# Editing a nanobody against a PqqD family chaperone

The target was a PqqD family peptide modification chaperone from Actinomycetota, or possibly one domain of it. The site combined the edge of a strand with neighbouring helices.

Target sequence: MTISADTVVGRADVVWRRTFDRVLVRVPGEGVVVELAGTAVALWDRVEQPCRFDDLCAELAGRHGADLGTVTADVAAAVGELTAGGVLDGG

Starting nanobody: QVQLQESGGGLVQAGGSLRLSCAASGSVSSLNDMGWYRQAPGKEREFVAAIDTDGSTSYADSVKGRFTISRDNAKNTVYLQMNSLKPEDTAVYYCAVSLNGGFMITYWGQGTQVTVSS

Predicted structure:
């Protein structure tokens, strides 16, 4: 899945609850609950305010000391999945 | 997006058996781990069983020897065979699946009630 560097990623209008180390999301009209843990929580926290995709990737790569190319591929997959599921808005 | 269809719950006498099913559909081409958790009234959700893409299984100590997890990759379906049921097994059973190994994102079903009467 390909996403543009300048795509703005944000939270969709969903019901969610934060615990100590997880976020539980219920998308209206969906039969599943989506649980975010680990790096997915960091992603969720960063997009509390809408954020360019390239800035999101750079921040997550810096936070984890990871290769930007690898992080970008992983973030693109996660953003694509969560956008298709109605958890995030991506553009 | 992922959709989960749970079935097989119900009321059963102690010592009896039930088989739970959870069929995953939608964007499931990269389906990874599948499993079952349960939650009794007033308690936290607890792990029951899981199975990975290679067929490796794990179980909570409380169900080992009585419960068997399996999956049918062609149908994207996970099963939980529950034998020798006890009243302590009474709970809502939740299917849990993941698609993306790079991020910890888990999809939870709506749950199916299992009630074991003595």
């Amino acid at each position: 899945m390909t996403i543009s560097a300048d795509t703005v990623v944000g939270r969709a209008d969903v019901v969610w609850r934060r615990t100590f180390d997880r976020v539980l999301v219920r998308v209206p009209g969906e039969g599943v609950v989506v649980e975010l843990a680990g790096t997915a929580v960091a992603l969720w926290d960063r997009v509390e305010q809408p954020c360019r995709f390239d800035d999101l990737c750079a921040e997550l790569a810096g936070r984890h000391g990871a290769d930007l190319g690898t992080v970008t591929a992983d973030v693109a997959a996660a953003v694509g999945e969560l956008t298709a599921g109605g958890v995030l808005d991506g553009g | 997006q992922v959709q989960l269809q749970e079935s097989g719950g119900g009321l059963v006498q102690a010592g009896g058996s039930l088989r739970l099913s959870c069929a995953a559909s939608g964007s499931v081409s990269s389906l990874n781990d599948m499993g079952w958790y349960r939650q009794a009234p007033g308690k936290e959700r607890e792990f029951v069983a899981a199975i990975d893409t290679d067929g490796s299984t794990s179980y909570a100590d409380s169900v080992k020897g009585r419960f068997t997890i399996s999956r049918d990759n062609a149908k994207n379906t996970v099963y939980l065979q529950m034998n020798s049921l006890k009243p302590e097994d009474t709970a809502v059973y939740y299917c849990a699946v993941s698609l993306n190994g790079g991020f910890m994102i888990t999809y939870w079903g709506q749950g199916t009630q299992v009630t074991v009467s003595s």

The structures and outcomes described here are a model's predictions, unverified by experiment. Numbering runs sequentially along each chain, with no antibody scheme.

The binder's CDR3 loop lay along target Val33 to Ala37 and reached across to the helices bearing Thr39 and Glu81. Each trial edited the baseline, the best binder so far.

Trial 1. Arginine went in place of binder Tyr107, which rested against target Val34 and Glu81 and hydrogen-bonded to the latter. Binding was predicted to be far weaker. The model could not place the binder reliably, suggesting that a charge complementary to Glu81 was no substitute for a ring.

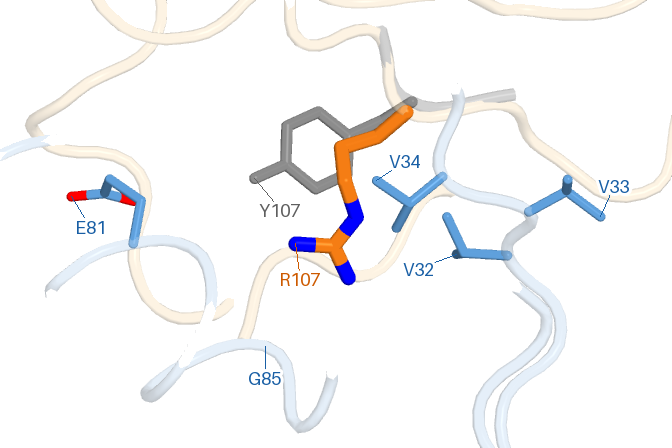
Arginine in place of Tyr107 near target Val34 and Glu81, with the old side chain gray, the new one orange and target residues blue. Throughout, dashed lines are the polar contacts of just the one model drawn; a bond that most other predictions lack is treated as absent in the text.

Trial 2. Tryptophan went in place of the same Tyr107. The variant outperformed the baseline in the model and replaced it. Trp107 kept tyrosine's contacts and added target Val32 and Gly85, while binder Ile105 reached target Ala78. The broader ring probably covered more nonpolar surface while still donating a hydrogen bond.

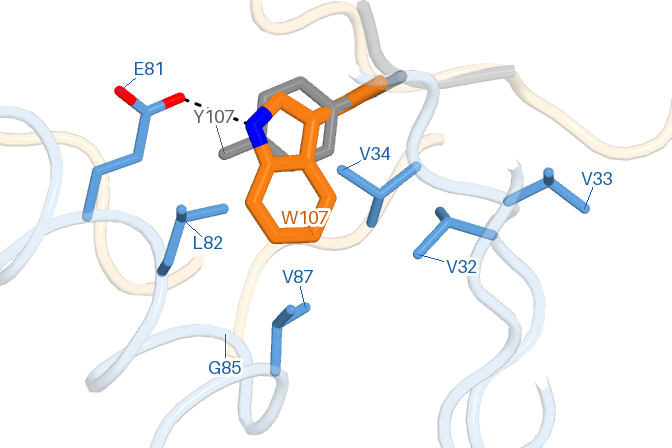
Tryptophan in place of Tyr107, with target Val32, Val34, Glu81 and Gly85.

Trial 3. Glutamine went in place of binder Leu99, which leaned on target Glu81, and tyrosine in place of Trp107, which spanned target Val32 to Gly85. The result was a predicted loss in affinity. Gln99 still met Glu81, but the contacts gained with tryptophan vanished, which may explain the setback.

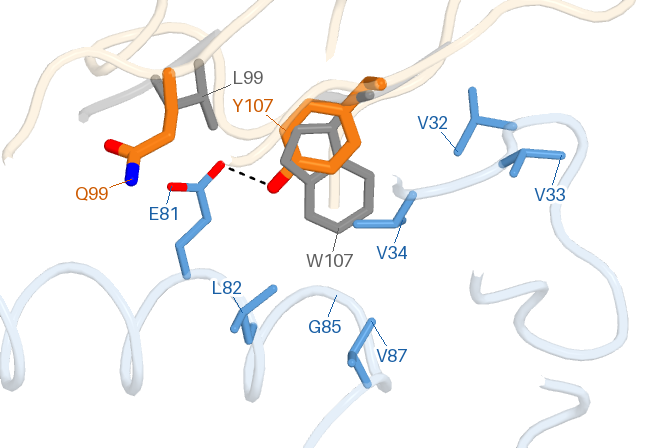
Glutamine in place of Leu99 and tyrosine in place of Trp107, with target Val32, Val34 and Glu81.

Trial 4. Tyrosine went in place of binder Met104, backbone-bonded to target Ala37, and methionine in place of Trp107, beside the target's valines and Glu81. The variant showed poorer computed binding. Tyr104 kept its bond and added target Gly38, but Met107 held only Val32, making the missing ring the likelier cause.

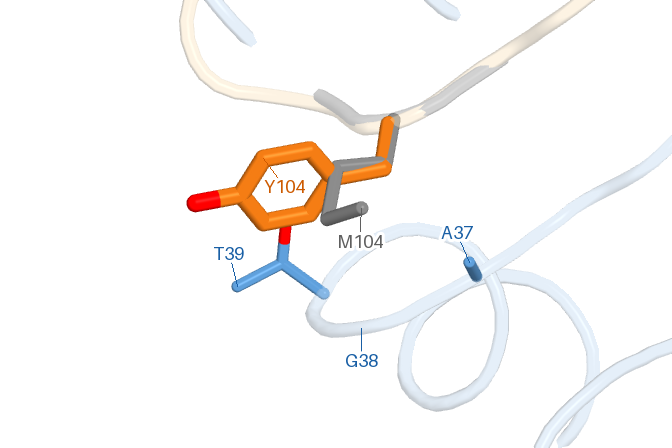
Tyrosine in place of Met104, with target Ala37, Gly38 and Thr39.

Trial 5. Histidine went in place of binder Thr106, whose backbone paired with target Glu35. This was predicted to perform worse than the baseline. The pairing survived, so contacts did not explain the drop; threonine's branched side chain may better suit an extended strand.

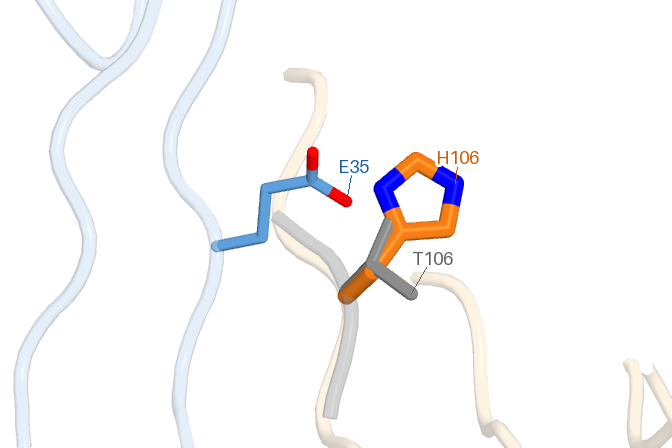
Histidine in place of Thr106, beside target Glu35.

Trial 6. Tyrosine went in place of binder Phe103, phenylalanine in place of Met104, threonine in place of Ile105 and serine in place of Thr106. Phe103 had filled a pocket lined by target Ala40, Leu43, Leu60, Val75 and Ala78; Ile105 touched target Leu36 and Leu82; the others paired with the strand. The modelled interaction was severely undermined. No dependable arrangement emerged, perhaps because two hydroxyls now faced greasy surfaces.

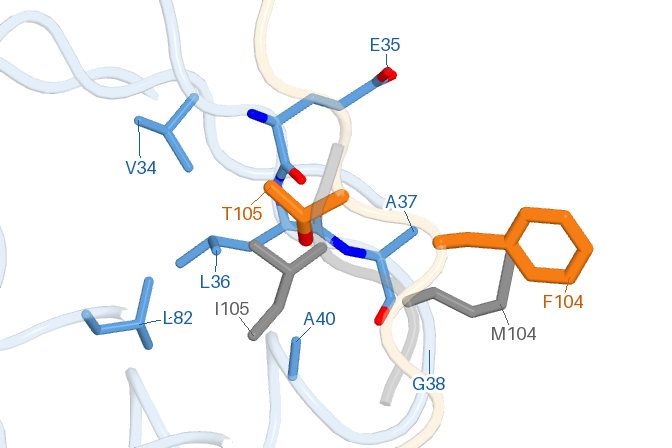
Phenylalanine in place of Met104 and threonine in place of Ile105, laid onto the baseline's pose near target Leu36, Ala37 and Leu82.

Trial 7. Lysine went in place of binder Leu99, histidine in place of Asn100, asparagine in place of Gly102 and isoleucine in place of Met104. Leu99 had touched target Glu81 and Asn100 grazed it, Gly102 skimmed target Thr39 and Asp74, and Met104 held Ala37. Predicted binding was about the same, and the baseline stayed. Asn102 hydrogen-bonded to Thr39 and Ile104 kept Ala37, but contact with Glu81 faded, so gains and losses may have cancelled.

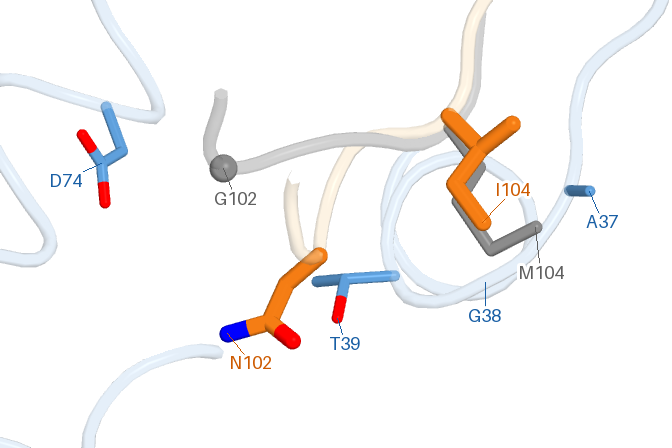
Asparagine in place of Gly102 and isoleucine in place of Met104, with target Ala37, Thr39 and Asp74.

Trial 8. Arginine went in place of binder Ser30, which had no lasting contact, and phenylalanine in place of Gly102, near target Thr39 and Asp74. The pair outperformed the baseline in the model and was carried forward. Phe102 made backbone hydrogen bonds to both residues and reached target Leu60, His64 and Val71, although binder Trp107 lost its bond to Glu81. Arg30 made no steady contact, so the newly covered surface was the likelier source of the gain.

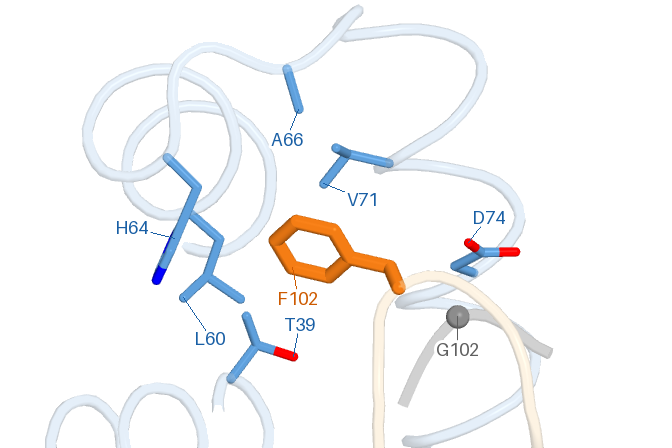
Phenylalanine in place of Gly102, with target Thr39, Leu60, His64, Val71 and Asp74.

Trial 9. Arginine went in place of binder Phe102, which covered that patch around target Val71. This gave a predicted loss in affinity. Arg102 formed a salt bridge with target Asp74 but gave up Leu60, His64 and Val71. In this setting, the ion pair apparently did not repay the lost packing.

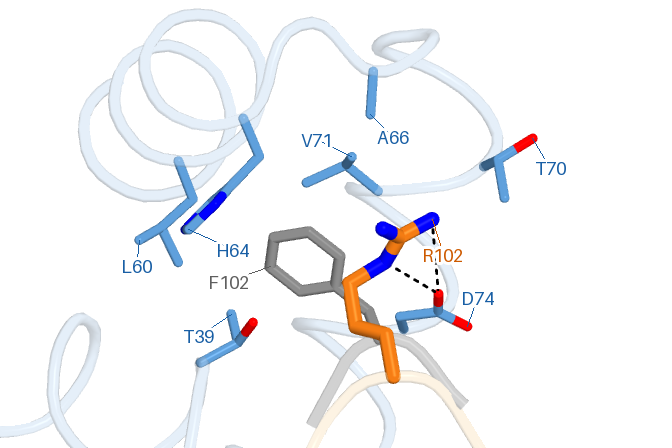
Arginine in place of Phe102, with target Thr39, Val71 and Asp74.

Trial 10. Asparagine went in place of binder Leu31, phenylalanine in place of Met104, isoleucine in place of Thr106 and alanine in place of Trp107. Leu31 had no steady partner, the middle two paired with the strand, and Trp107 touched target Val34 and Glu81. Computed binding was much poorer. The binder's position became uncertain; removing the ring at 107 was one plausible cause.

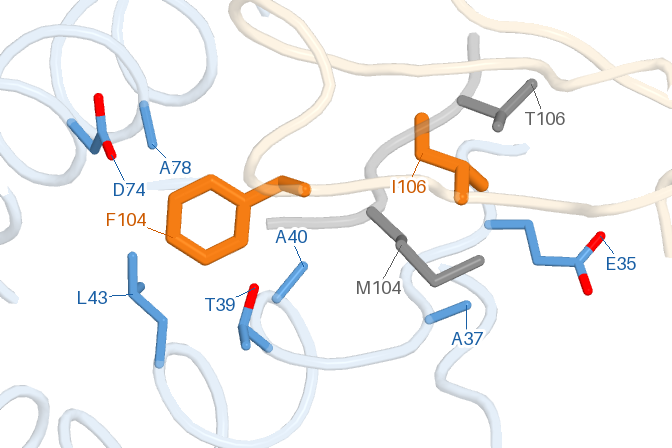
Phenylalanine in place of Met104 and isoleucine in place of Thr106, with target Glu35 and Ala37.

Trial 11. Threonine went in place of binder Val28, which had a backbone hydrogen bond to target Glu81, and leucine in place of the pocket-filling Phe103. The variant performed on par with the baseline in the model and was not kept. Thr28 lost the bond, and Leu103 retained target Thr39, Ala40, Leu43 and Val75. New contacts, including binder Arg30 with target Ala77, may have offset the smaller filling.

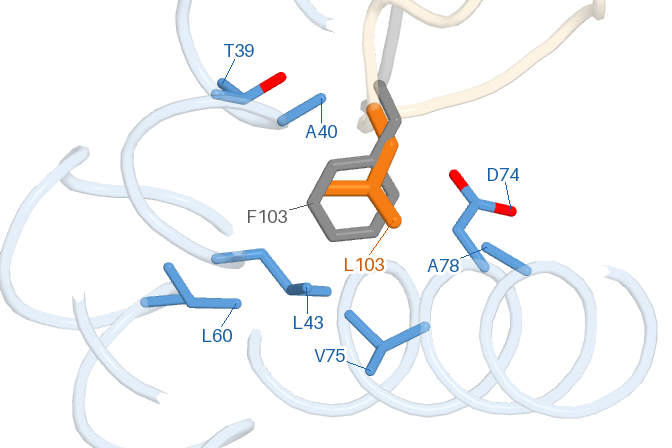
Leucine in place of Phe103, with target Ala40, Leu43, Val75 and Ala78.

Trial 12. Glycine went in place of binder Asp54, arginine in place of Phe102, proline in place of Met104 and tyrosine in place of Trp107. Asp54 had no stable contact, while the others touched the target's Val71 patch, Ala37, and Val34 and Glu81, respectively. The predicted interaction was reinforced, making this the baseline. Arg102 formed its salt bridge with Asp74, Pro104 kept the Ala37 bond, and Tyr107 met Val32 and hydrogen-bonded to Glu81. Arg102 had lost on its own and Tyr107 had trailed tryptophan, so proline may have helped by stiffening the loop, though no variant isolated it.

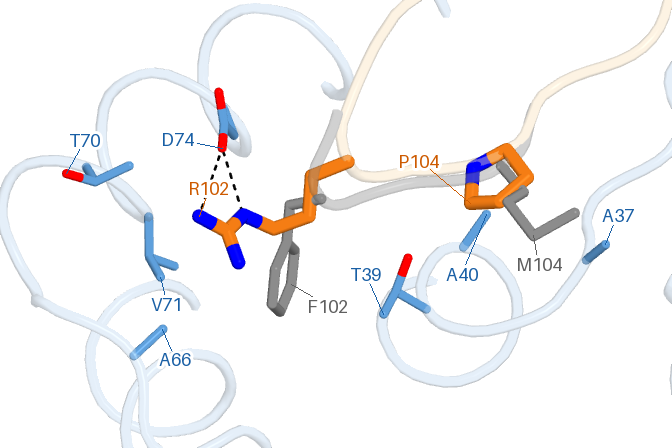
Arginine in place of Phe102 and proline in place of Met104, with target Ala37, Thr39 and Asp74.

Trial 13. Lysine went in place of binder Leu99, phenylalanine in place of Arg102, methionine in place of Ile105 and serine in place of Thr106. The old residues had met target Glu81, Asp74, Leu36 and Glu35, respectively. Binding was expected to be far weaker. The model settled on no clear placement. Lys99 and Phe102 had been tolerated before, casting suspicion on the branched residues removed at 105 and 106.

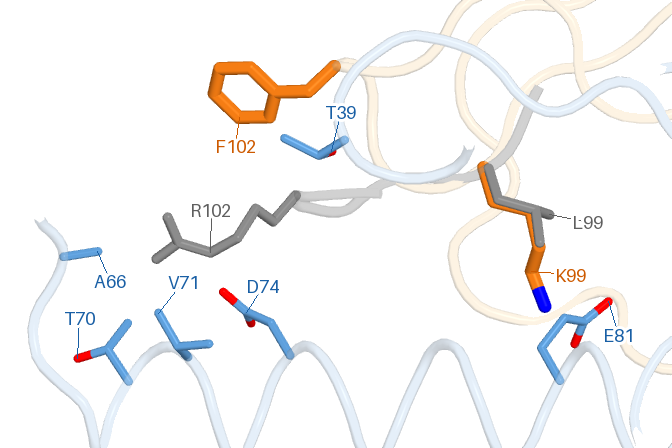
Lysine in place of Leu99 and phenylalanine in place of Arg102, laid onto the baseline's pose near target Asp74 and Glu81.

Trial 14. Lysine went in place of binder Ser27, arginine in place of Phe103, valine in place of Thr106 and glutamine in place of Tyr107. Ser27 and Tyr107 had hydrogen-bonded to target Glu81, Phe103 filled the pocket, and Thr106 paired with Glu35. The set badly underperformed the baseline in the model. No trustworthy complex resulted, plausibly because burying a charge in a nonpolar pocket is costly.

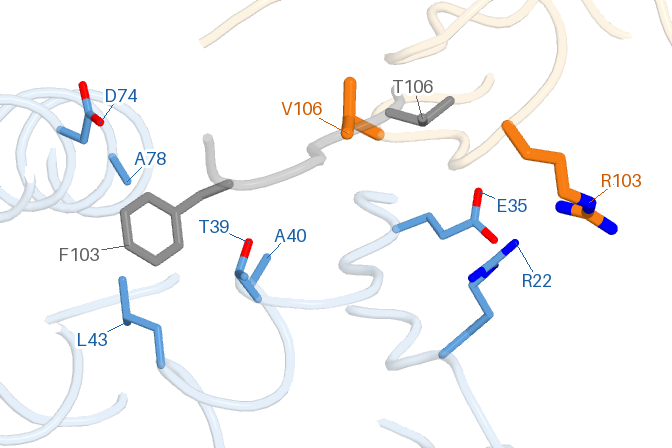
Arginine in place of Phe103 and valine in place of Thr106, laid onto the baseline's pose near target Glu35, Leu43 and Ala78.

Trial 15. Serine went in place of binder Arg30, isoleucine in place of Phe103, tyrosine in place of Thr106 and lysine in place of Tyr107. Arg30 had brushed target Ala77 and Glu81; the others held the pocket, Glu35 and the valines. The predicted loss in affinity was large. Ile103 missed target Leu43 and Leu60, and Lys107 traded Val32 for a salt bridge with Glu81. Thinner packing at both spots probably contributed.

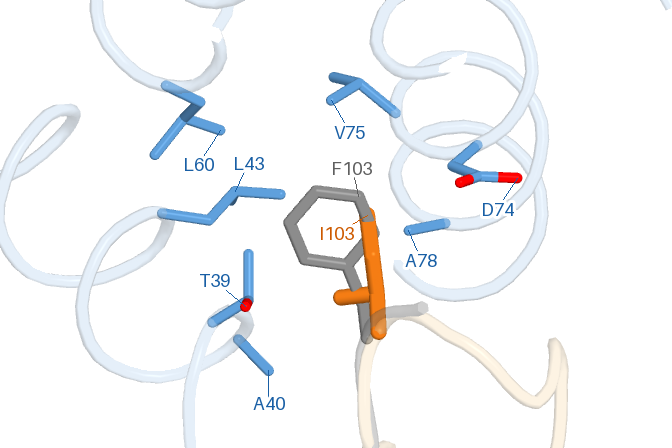
Isoleucine in place of Phe103, with target Leu43, Leu60, Val75 and Ala78.

Trial 16. Alanine went in place of binder Pro104, bonded to target Ala37, and glutamine in place of Tyr107, which touched target Val32, Val34 and Glu81. The variant showed far poorer modelled binding. Ala104 preserved proline's contacts, but Gln107 kept only Val32. The lost ring, a looser loop or both could account for it.

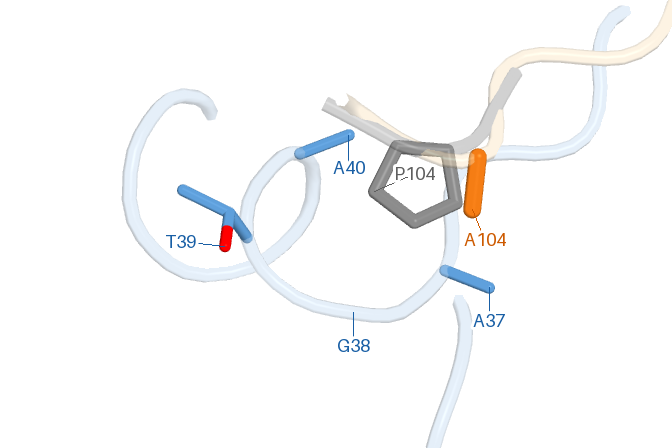
Alanine in place of Pro104, with target Ala37, Gly38 and Thr39.

Trial 17. Serine went in place of binder Ile105, nestled against target Leu36 and Leu82, and arginine in place of Thr106, paired with target Glu35. This was predicted to perform far worse than the baseline. Ser105 only skimmed the strand, Arg106 gained no salt bridge, and binder Pro104 lost its Ala37 bond. Serine was probably too small and polar for the leucines.

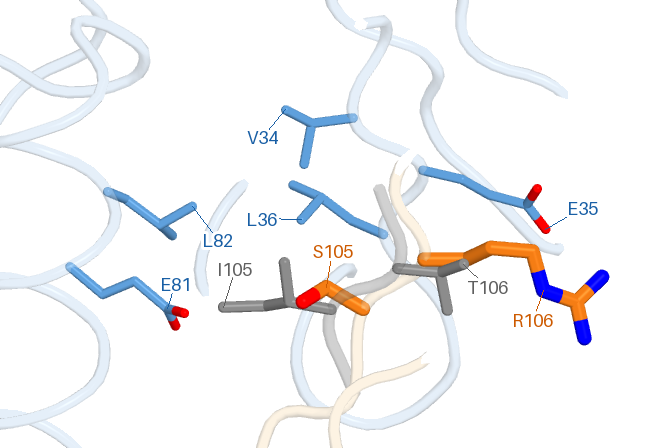
Serine in place of Ile105 and arginine in place of Thr106, with target Glu35, Leu36 and Leu82.

The best design came from trial 12, with a confidently modelled interface and predicted binding far better than at the start. It carried Arg30, Gly54, Arg102 and Pro104, with tyrosine restored at 107.

Final nanobody: QVQLQESGGGLVQAGGSLRLSCAASGSVSRLNDMGWYRQAPGKEREFVAAIDTGGSTSYADSVKGRFTISRDNAKNTVYLQMNSLKPEDTAVYYCAVSLNGRFPITYWGQGTQVTVSS

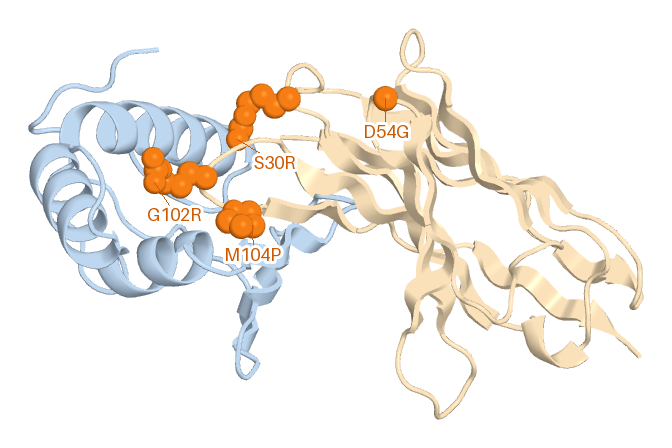
The final complex, with the target pale blue, the binder pale orange and side chains that differ from the start as orange spheres.

For this target, the predictions favored a binder whose backbone at 104, 106 and 108 paired with target Ala37, Glu35 and Val33, flanked by nonpolar anchors. Those were phenylalanine at 103 in the helical pocket (leucine was tolerated in one combination), isoleucine at 105 against target Leu36 and Leu82, and tyrosine or tryptophan at 107 between target Val34 and Glu81. Threonine was preferred at 106. Position 102 did well with phenylalanine, or with arginine facing target Asp74 in the combination that included Pro104.

The predictions argued against polar residues at 103 and 105, against losing the ring at 107, and against trading packing for a salt bridge alone, though much of that evidence came from combined edits.